# Mutating a minibinder against a chemotaxis signal transduction protein

The target was a chemotaxis signal transduction protein from Oscillatoriales, possibly a single domain of it.

Target sequence: MFSPSKYSRRFHNKKAAIQRTPTRKLVLFEVAGETYAIAIERVQRVLTEFTTQGTLEGGRSLVKIDADLITLLDLSKLFVIPKDYQEERSYLIVCTLTNGDRIGIPLQNLPAILDIPEDKFAEIPTSYRQGREGKNAAPAAVEKIITTDAGTVAFYLNLDKLLD

Starting binder sequence: MSKEEKYKKQLEELFEFYEEIKEMLEEIEKNGKKKNPKLLKKAKASYEEFFQMFKKGQDDWAKYDNVKDLQREALNHLFELVDMLEELQ

Here is the predicted structure of the unmutated complex.
Amino acid sequence: MFSPSKYSRRFHNKKAAIQRTPTRKLVLFEVAGETYAIAIERVQRVLTEFTTQGTLEGGRSLVKIDADLITLLDLSKLFVIPKDYQEERSYLIVCTLTNGDRIGIPLQNLPAILDIPEDKFAEIPTSYRQGREGKNAAPAAVEKIITTDAGTVAFYLNLDKLLD
Amino acid sequence: MSKEEKYKKQLEELFEFYEEIKEMLEEIEKNGKKKNPKLLKKAKASYEEFFQMFKKGQDDWAKYDNVKDLQREALNHLFELVDMLEELQ
């Protein structure tokens, strides 16, 4: 068994080097083959059991969490991903909006947490916002594009705009 | 990469953030600026709970279901710690 103290020294040095410049801690997750990112401060928890209480318009549903009804947002429907993409989404990431309301996003896999340098946040290309309006045009909620060190491209979301 | 290797790597990445949180809690405690000592105590307890979960997981990585449950619990504790750190700072 290795000791946490020994392991801690190694990670402490690595982490200090990574964080000497402005970085942001993001939660990255995949829905229907697309990768999304949100600020870690917006995430409350990840659940494995949830029961839909009703269906609303536009890929929304209601789910009961801690005696509260919250809005469940199916990103595959919000972003019009192909219908035959079917994978069991057994996780629910519960997030808090700036107004205090909570939303839930169904996930296939557990999210990852990464430190992303601020210079890896790029503006949404104009062609992406305009030239794709006949197809899944970027919703207003997509604020930036992020490229990870591994080369993964993720859509950085403003959760407050998902319900607009 | 095998499923086991993927989960181990994800746990290592979580451990890195756990250690950053530990350093932040230590800095808050050392600076003597204890605006909310009850919350600091709660944050340290939450940190220790994660540490105990991690120790249990180290002995049984061969069971993916146990590792996934441990990963989810660790993520949730980390999110809770992040919330407490924001309030403490």
């Amino acid at each position: 068994m290795f000791s946490p103290s020994k392991y801690s020294r190694r990670f402490h040095n690595k982490k200090a080097a990574i964080q000497r410049t402005p970085t942001r801690k993001l939660v990255l997750f995949e829905v229907a083959g697309e990768t999304y990112a949100i600020a870690i401060e917006r995430v409350q928890r990840v659940l494995t059991e949830f029961t839909t209480q009703g269906t609303l318009e536009g890929g929304r549903s209601l789910v009961k969490i801690d005696a509260d009804l919250i809005t469940l947002l199916d990103l595959s429907k919000l972003f019009v991903i192909p219908k035959d993409y079917q994978e069991e989404r057994s996780y629910l990431i519960v997030c808090t909006l700036t107004n205090g309301d909570r939303i839930g996003i169904p996930l296939q896999n557990l999210p990852a947490i990464l430190d992303i340098p601020e210079d890896k946040f790029a503006e949404i290309p104009t062609s992406y916002r305009q030239g794709r309006e006949g197809k899944n045009a970027a919703p207003a909620a997509v604020e930036k594009i992020i490229t990870t060190d591994a080369g993964t491209v993720a859509f950085y979301l403003n959760l407050d705009k998902l319900l607009d | 990469m095998s499923k086991e290797e993927k989960y181990k790597k994800q746990l290592e990445e979580l451990f890195e953030f756990y250690e950053e949180i530990k350093e932040m809690l230590e800095e808050i405690e050392k600076n003597g600026k204890k605006k909310n000592p009850k919350l600091l105590k709660k944050a340290k307890a939450s940190y220790e709970e994660f540490f105990q979960m991690f120790k249990k997981g180290q002995d049984d990585w061969a069971k993916y279901d146990n590792v996934k449950d441990l990963q989810r619990e660790a993520l949730n504790h980390l999110f809770e710690l992040v919330d407490m750190l924001e309030e403490l700072q």

Every structure and binding effect described here was predicted by computation rather than measured.

## Binder helix 1 and the surface around target I113

The first variant combined F15->L, E23->M and F51->Y, at binder positions with no consistent target contact. Predicted affinity was about unchanged. The replacements also stayed off the target, which probably explains why they mattered little. The starting design remained the parent sequence.

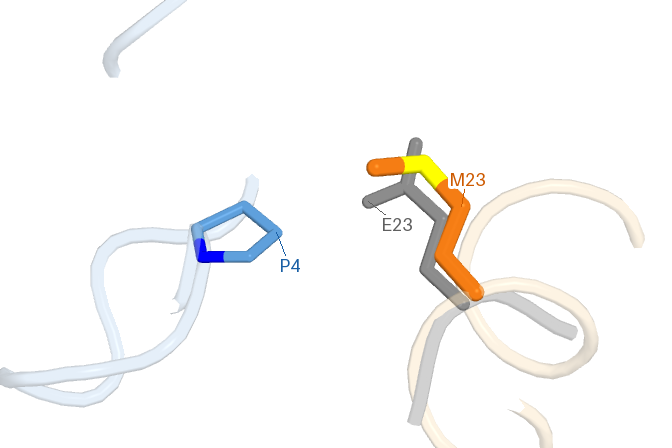
E23->M near target P4, with the old binder overlaid on the new pose, the old side chain gray, the new one orange and the target blue. Here and below, any dashes link polar atoms that lie close in one sampled model; some don't hold up in repeat predictions, and the text doesn't count them.

Next came L14->V, E20->P and L75->Y. Binder L14 had rested on target I113, L75 on target P111 and I113, and E20 had formed a salt bridge with target K25. Predicted affinity decreased sharply, and the mutations were dropped. No reliable binding pose emerged. Proline may have disrupted helix 1, or tyrosine may have crowded a hydrophobic contact.

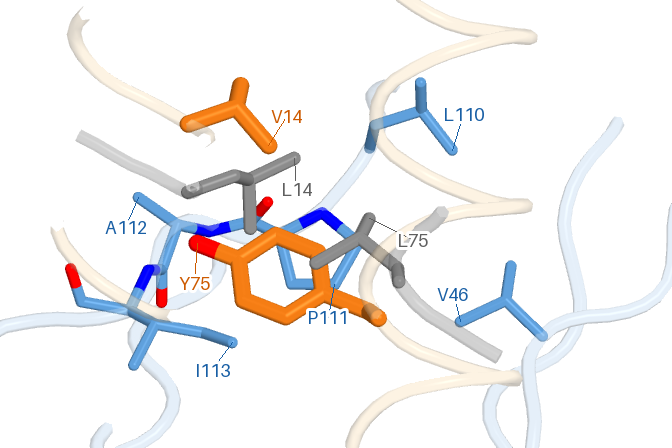
L75->Y and L14->V overlaid on the earlier pose, with target V46, L110, P111, A112 and I113.

E23->A was tested with Q71->M and F79->Y. Binder Q71 had touched target L110, while F79 lay against target V27, I40, V43, Q44 and I113. This variant was predicted to bind more weakly and was not kept. The binder adopted a different pose, with none of the new residues holding a contact. A tyrosine hydroxyl may be costly to bury in the mostly nonpolar site of F79, though that mutation was not tested alone.

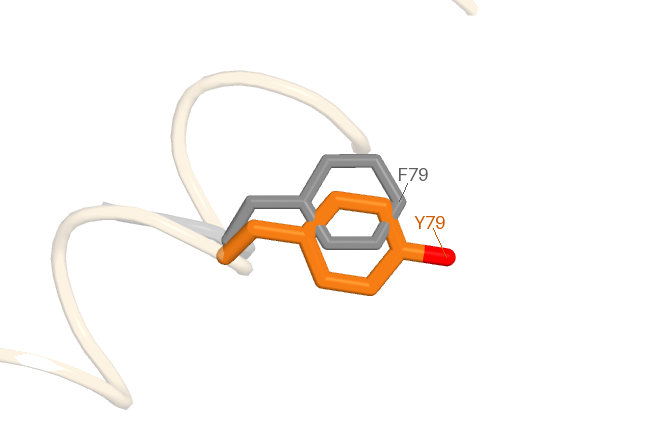
F79->Y, with the old binder overlaid on the new pose and no target residue near enough to draw.

The mutations E20->Q, E23->H and K68->L replaced the salt-bridge partner of target K25, a noncontacting glutamate, and a lysine that grazed target Y91 and L110. They were expected to hurt binding badly, so the parent sequence stood. The binder could not be placed with confidence, perhaps partly because neutral glutamine cannot balance the charge of target K25.

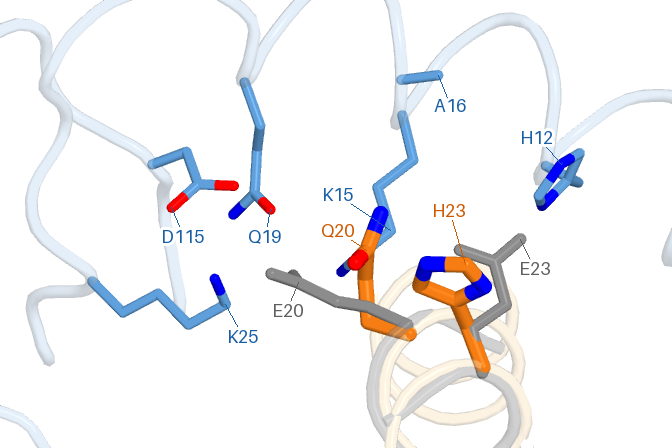
E20->Q and E23->H overlaid on the earlier pose, with target residues including H12, K25 and D115.

## Binder helix 3 and the target strand around V46

In the variant V67->I, H77->N and D83->N, only binder D83 had reached the target, brushing its E41. Predicted affinity stayed about level, and the parent sequence was retained. Binder N83 lightly touched target E41, V43 and Q44, and a shift in pose took binder L14 off target I113. These peripheral positions, and that leucine contact, appeared to contribute little.

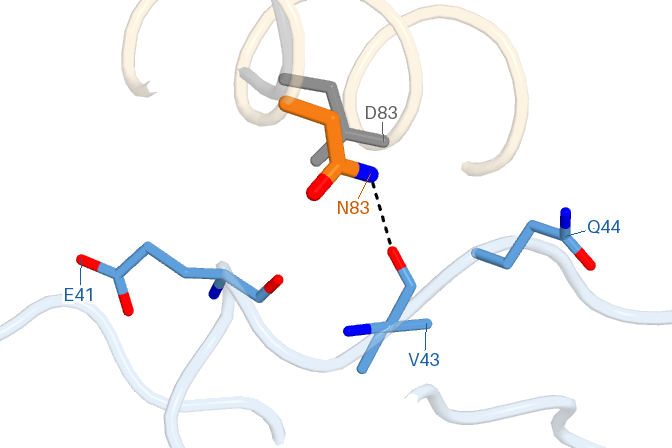
D83->N beside target E41, V43 and Q44.

F51->N and Q58->M, both outside the interface, accompanied N76->Y. Binder N76 had sat against target R45 and V46, hydrogen bonding to the V46 backbone. The set was predicted to diminish binding greatly and was discarded. There was no dependable pose to inspect. A bulky tyrosine probably could not reproduce asparagine's close backbone bond, although a polar residue at 51 might also have unsettled the binder's fold.

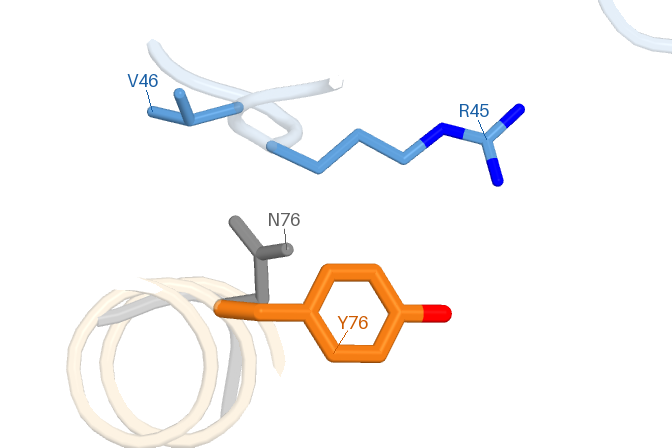
N76->Y overlaid on the earlier pose, with target R45 and V46.

Another variant carried L14->R, E23->N and R72->K. Binder L14 had touched target I113, and R72 had stretched across target V46, T48, Y91 and L110 while hydrogen bonding to the V46 backbone. Predicted affinity decreased, leaving the parent sequence in place. In a shifted pose, binder K72 reached only target V46 and L110, R14 skimmed target P111, and N76 lost its packing against target V46. Lysine plausibly covered this surface less well than arginine's broad, flat guanidinium group.

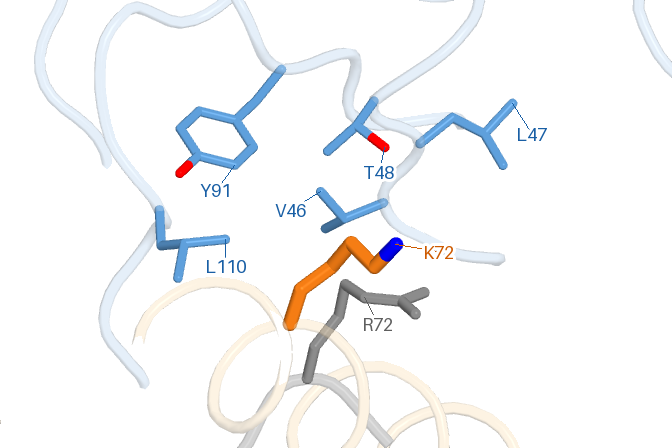
R72->K with target V46, L47, T48, Y91 and L110.

E23->H and D59->W, at noncontacting positions, were joined by L75->I, which altered the leucine lying on target P111 and I113. The variant was predicted to bind far more weakly and was set aside. It yielded no trustworthy pose. Isoleucine branches nearer the backbone and may have fitted poorly, but the tryptophan or the histidine could also have been responsible.

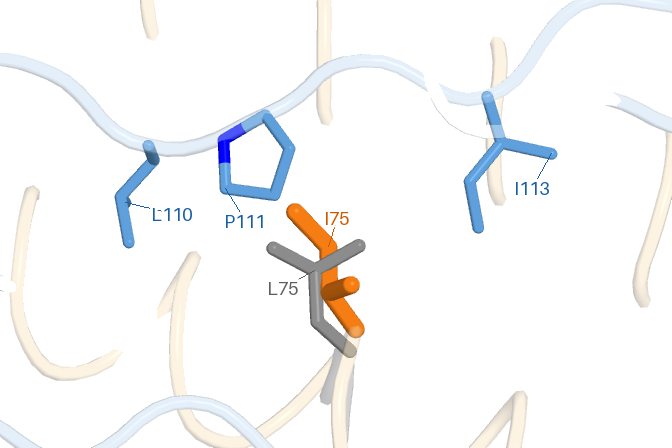
L75->I overlaid on the earlier pose, with target L110, P111 and I113.

## The patches around target I40 and Y91

Of the residues changed by E19->L, F51->V and V82->Y, only binder V82 had a steady contact, with target I40. Predicted affinity decreased steeply, and none was carried forward. Binder L19 now met target Y7, F15 met target F2, and Y82 covered target K25 and I40, while R72 lost its backbone hydrogen bond. These contacts did not clearly explain so large a drop. Crowding at 82 or poorer internal packing at 51 were both possible.

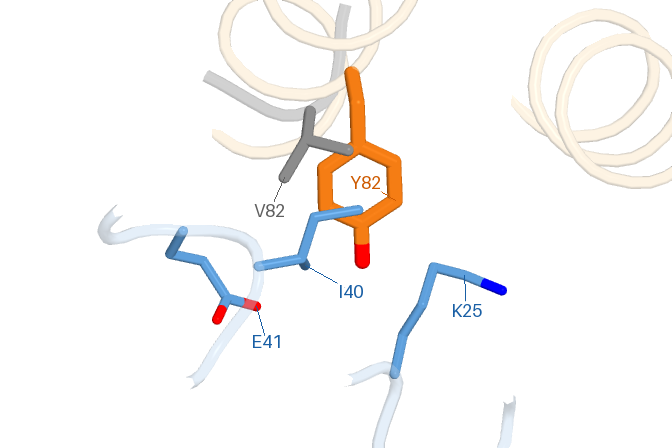
V82->Y with target K25, I40 and E41.

I21->L and V67->D, both off the target, came with R72->F, replacing the arginine that spanned target V46, T48, Y91 and L110. The combination was expected neither to help nor to hurt appreciably, so the parent sequence was unchanged. Binder F72 lacked the hydrogen bond but kept those neighbors and added target L47. Elsewhere, binder M1 and E13 reached target A150 and L114, respectively, and F79 left target Q44. Broad packing at 72 seemed more important than charge.

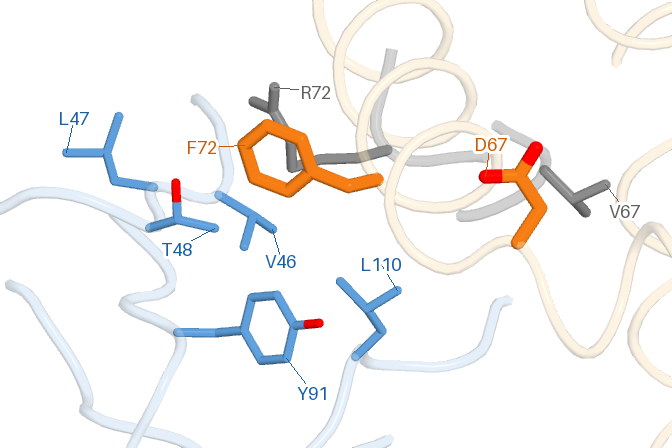
R72->F and V67->D with target V46, L47, T48, Y91 and L110.

## The charged edge at target K14, K25 and D115

E16->Y, R72->G and V82->R replaced a salt-bridge partner of target K14, the arginine over target V46, and the valine on target I40. They were predicted to diminish binding severely and were rejected. Binder Y16 lay against target F11 and K15 and hydrogen bonded to target D115, while R82 bonded to the backbone of target I40 and V43. The pose shifted, bringing binder E13 onto target L114 and F79 off target V27, and G72 scarcely reached the target. The new bonds probably could not offset the missing side chain and glycine's tendency to weaken helices.

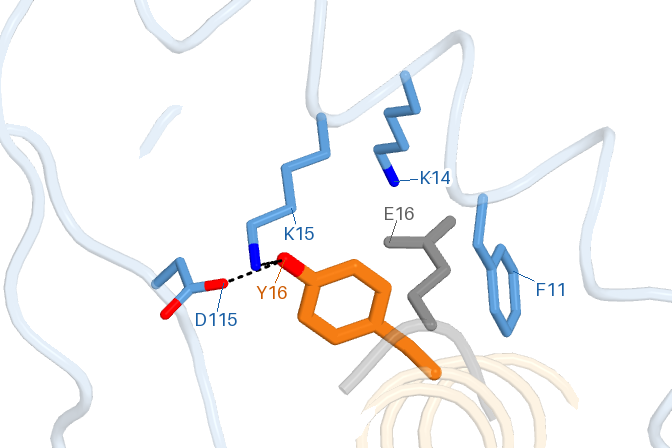
E16->Y with target F11, K14, K15 and D115.

E20->L, R72->L and F79->G together changed the partner of target K25, the arginine over target V46, and the ring beside target V27 and I40. Predicted affinity decreased greatly, and the parent sequence stayed. The binder settled into another pose, with L20 on target R10 and neither L72 nor G79 engaged. Removing the ring likely cost a hydrophobic anchor, though the other losses could have contributed.

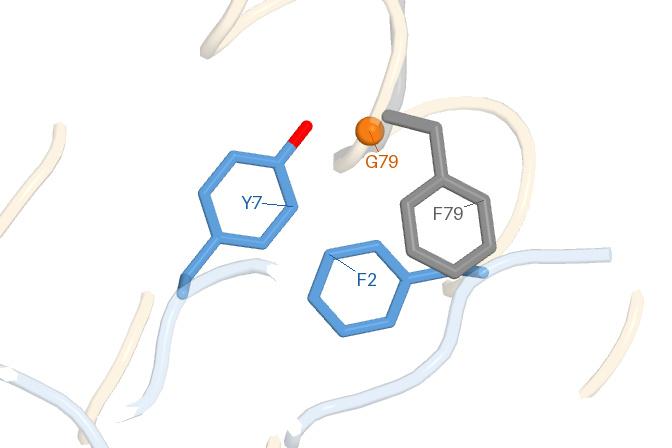
F79->G with target F2 and Y7, the old binder overlaid on the new pose.

E16->D, F17->I and E20->K all lay in helix 1. Binder E16 and E20 had paired with target K14 and K25, and F17 had leaned on target K25 and I113. This set was expected to hurt binding and was not adopted. Binder D16 lost contact, I17 kept its neighbors and added target D115, and K20 formed a salt bridge with that aspartate. As the pose shifted, binder L78 gained target I40 and N76 stopped packing against target V46. The new charge pair apparently did not repay those lost.

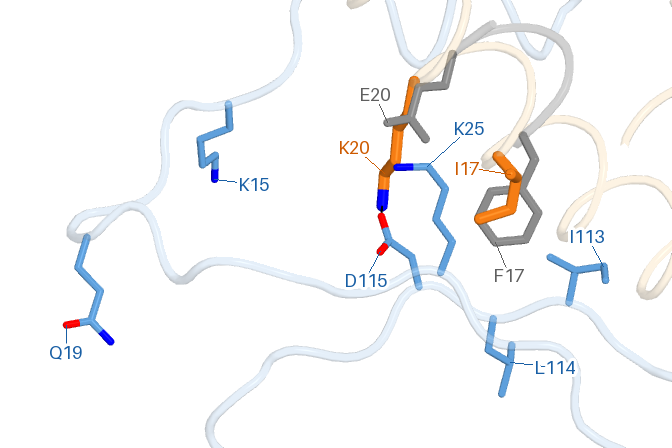
F17->I and E20->K with target residues including K25, I113 and D115.

## The two ends of binder helix 3

K55->Y, K68->E and L78->I followed. Binder K55 had been clear of the target, K68 had brushed target Y91 and L110, and L78 had rested on target I113. Predicted affinity increased, and this variant became the parent sequence. Binder E68 packed against and hydrogen bonded to target Y91, I78 stayed on target I113, and Y55 made no steady contact.

The pose shifted, letting binder K3 hydrogen bond to target N109 and Y7 engage target L110. Binder R72 lost its backbone bond and N76 its packing on target V46, so neither looked essential. Glutamate accepting a bond from the tyrosine hydroxyl was a plausible source of the gain, but no variant isolated it.

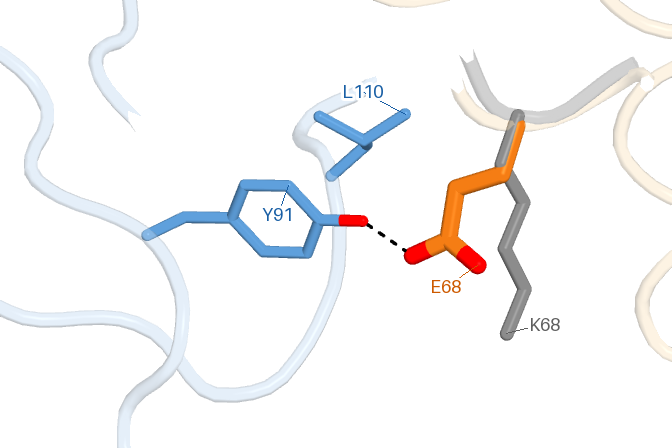
K68->E with target Y91 and L110.

Y7->L, V82->T and E86->K were made on that new parent sequence. Binder Y7 had lain on target L110 and bonded to its backbone, V82 had touched target I40 and E41, and E86 had sat against the like-charged target E41. The variant was predicted to bind more tightly, and all three mutations were kept. Binder L7 was off the target, T82 rested on target E41, and K86 only grazed it.

The pose moved again: binder L14 left target I113 and F17 left target K25, which now packed against binder Y47 and formed a salt bridge with binder E48. Relief of repulsion at 86 may have helped, as may the move toward helix 2, but the effects could not be separated.

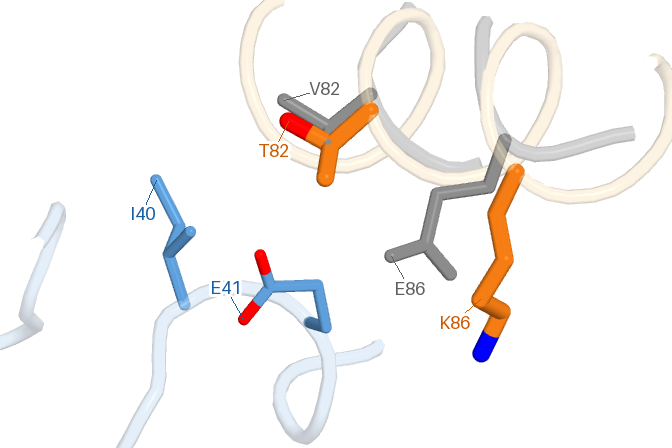
V82->T and E86->K with target I40 and E41.

## The whole interface

The best design carried Y7->L, K55->Y, K68->E, L78->I, V82->T and E86->K, and was predicted to bind far more tightly than the starting design.

Final binder sequence: MSKEEKLKKQLEELFEFYEEIKEMLEEIEKNGKKKNPKLLKKAKASYEEFFQMFYKGQDDWAKYDNVEDLQREALNHIFELTDMLKELQ

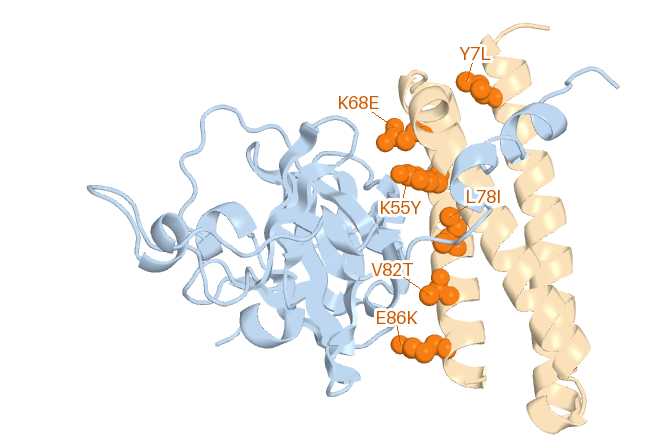
The final complex, with the target pale blue, the binder pale orange and the side chains that differ from the start as orange spheres.

In this confidently modelled complex, helix 2 had replaced helix 1 alongside helix 3. Binder F51, F54 and Y55 covered target I113, Q52 hydrogen bonded to target D115, and Q58 bonded to the backbone of target I113. Positions that began outside the interface had become central to it.

Overall, the predictions favored nonpolar or aromatic cover over target I113 and an acidic partner for target K25, supplied first by binder E20 and later by E48. On binder helix 3 they favored a broad side chain at 72 (arginine, with phenylalanine tolerated), leucine at 75, asparagine at 76 to bond with the target backbone, and phenylalanine at 79 for the patch around target V27 and I40. The improved designs added a hydrogen-bond acceptor at 68 and then a small threonine at 82, with no negative charge at 86.

The predictions disfavored variants with proline or glycine in the contacting helices, tyrosine at 75, 76 or 79, isoleucine at 75, or a bulky residue at 82, even where new contacts appeared. Because the mutations always came in groups, each single-position preference remained an inference.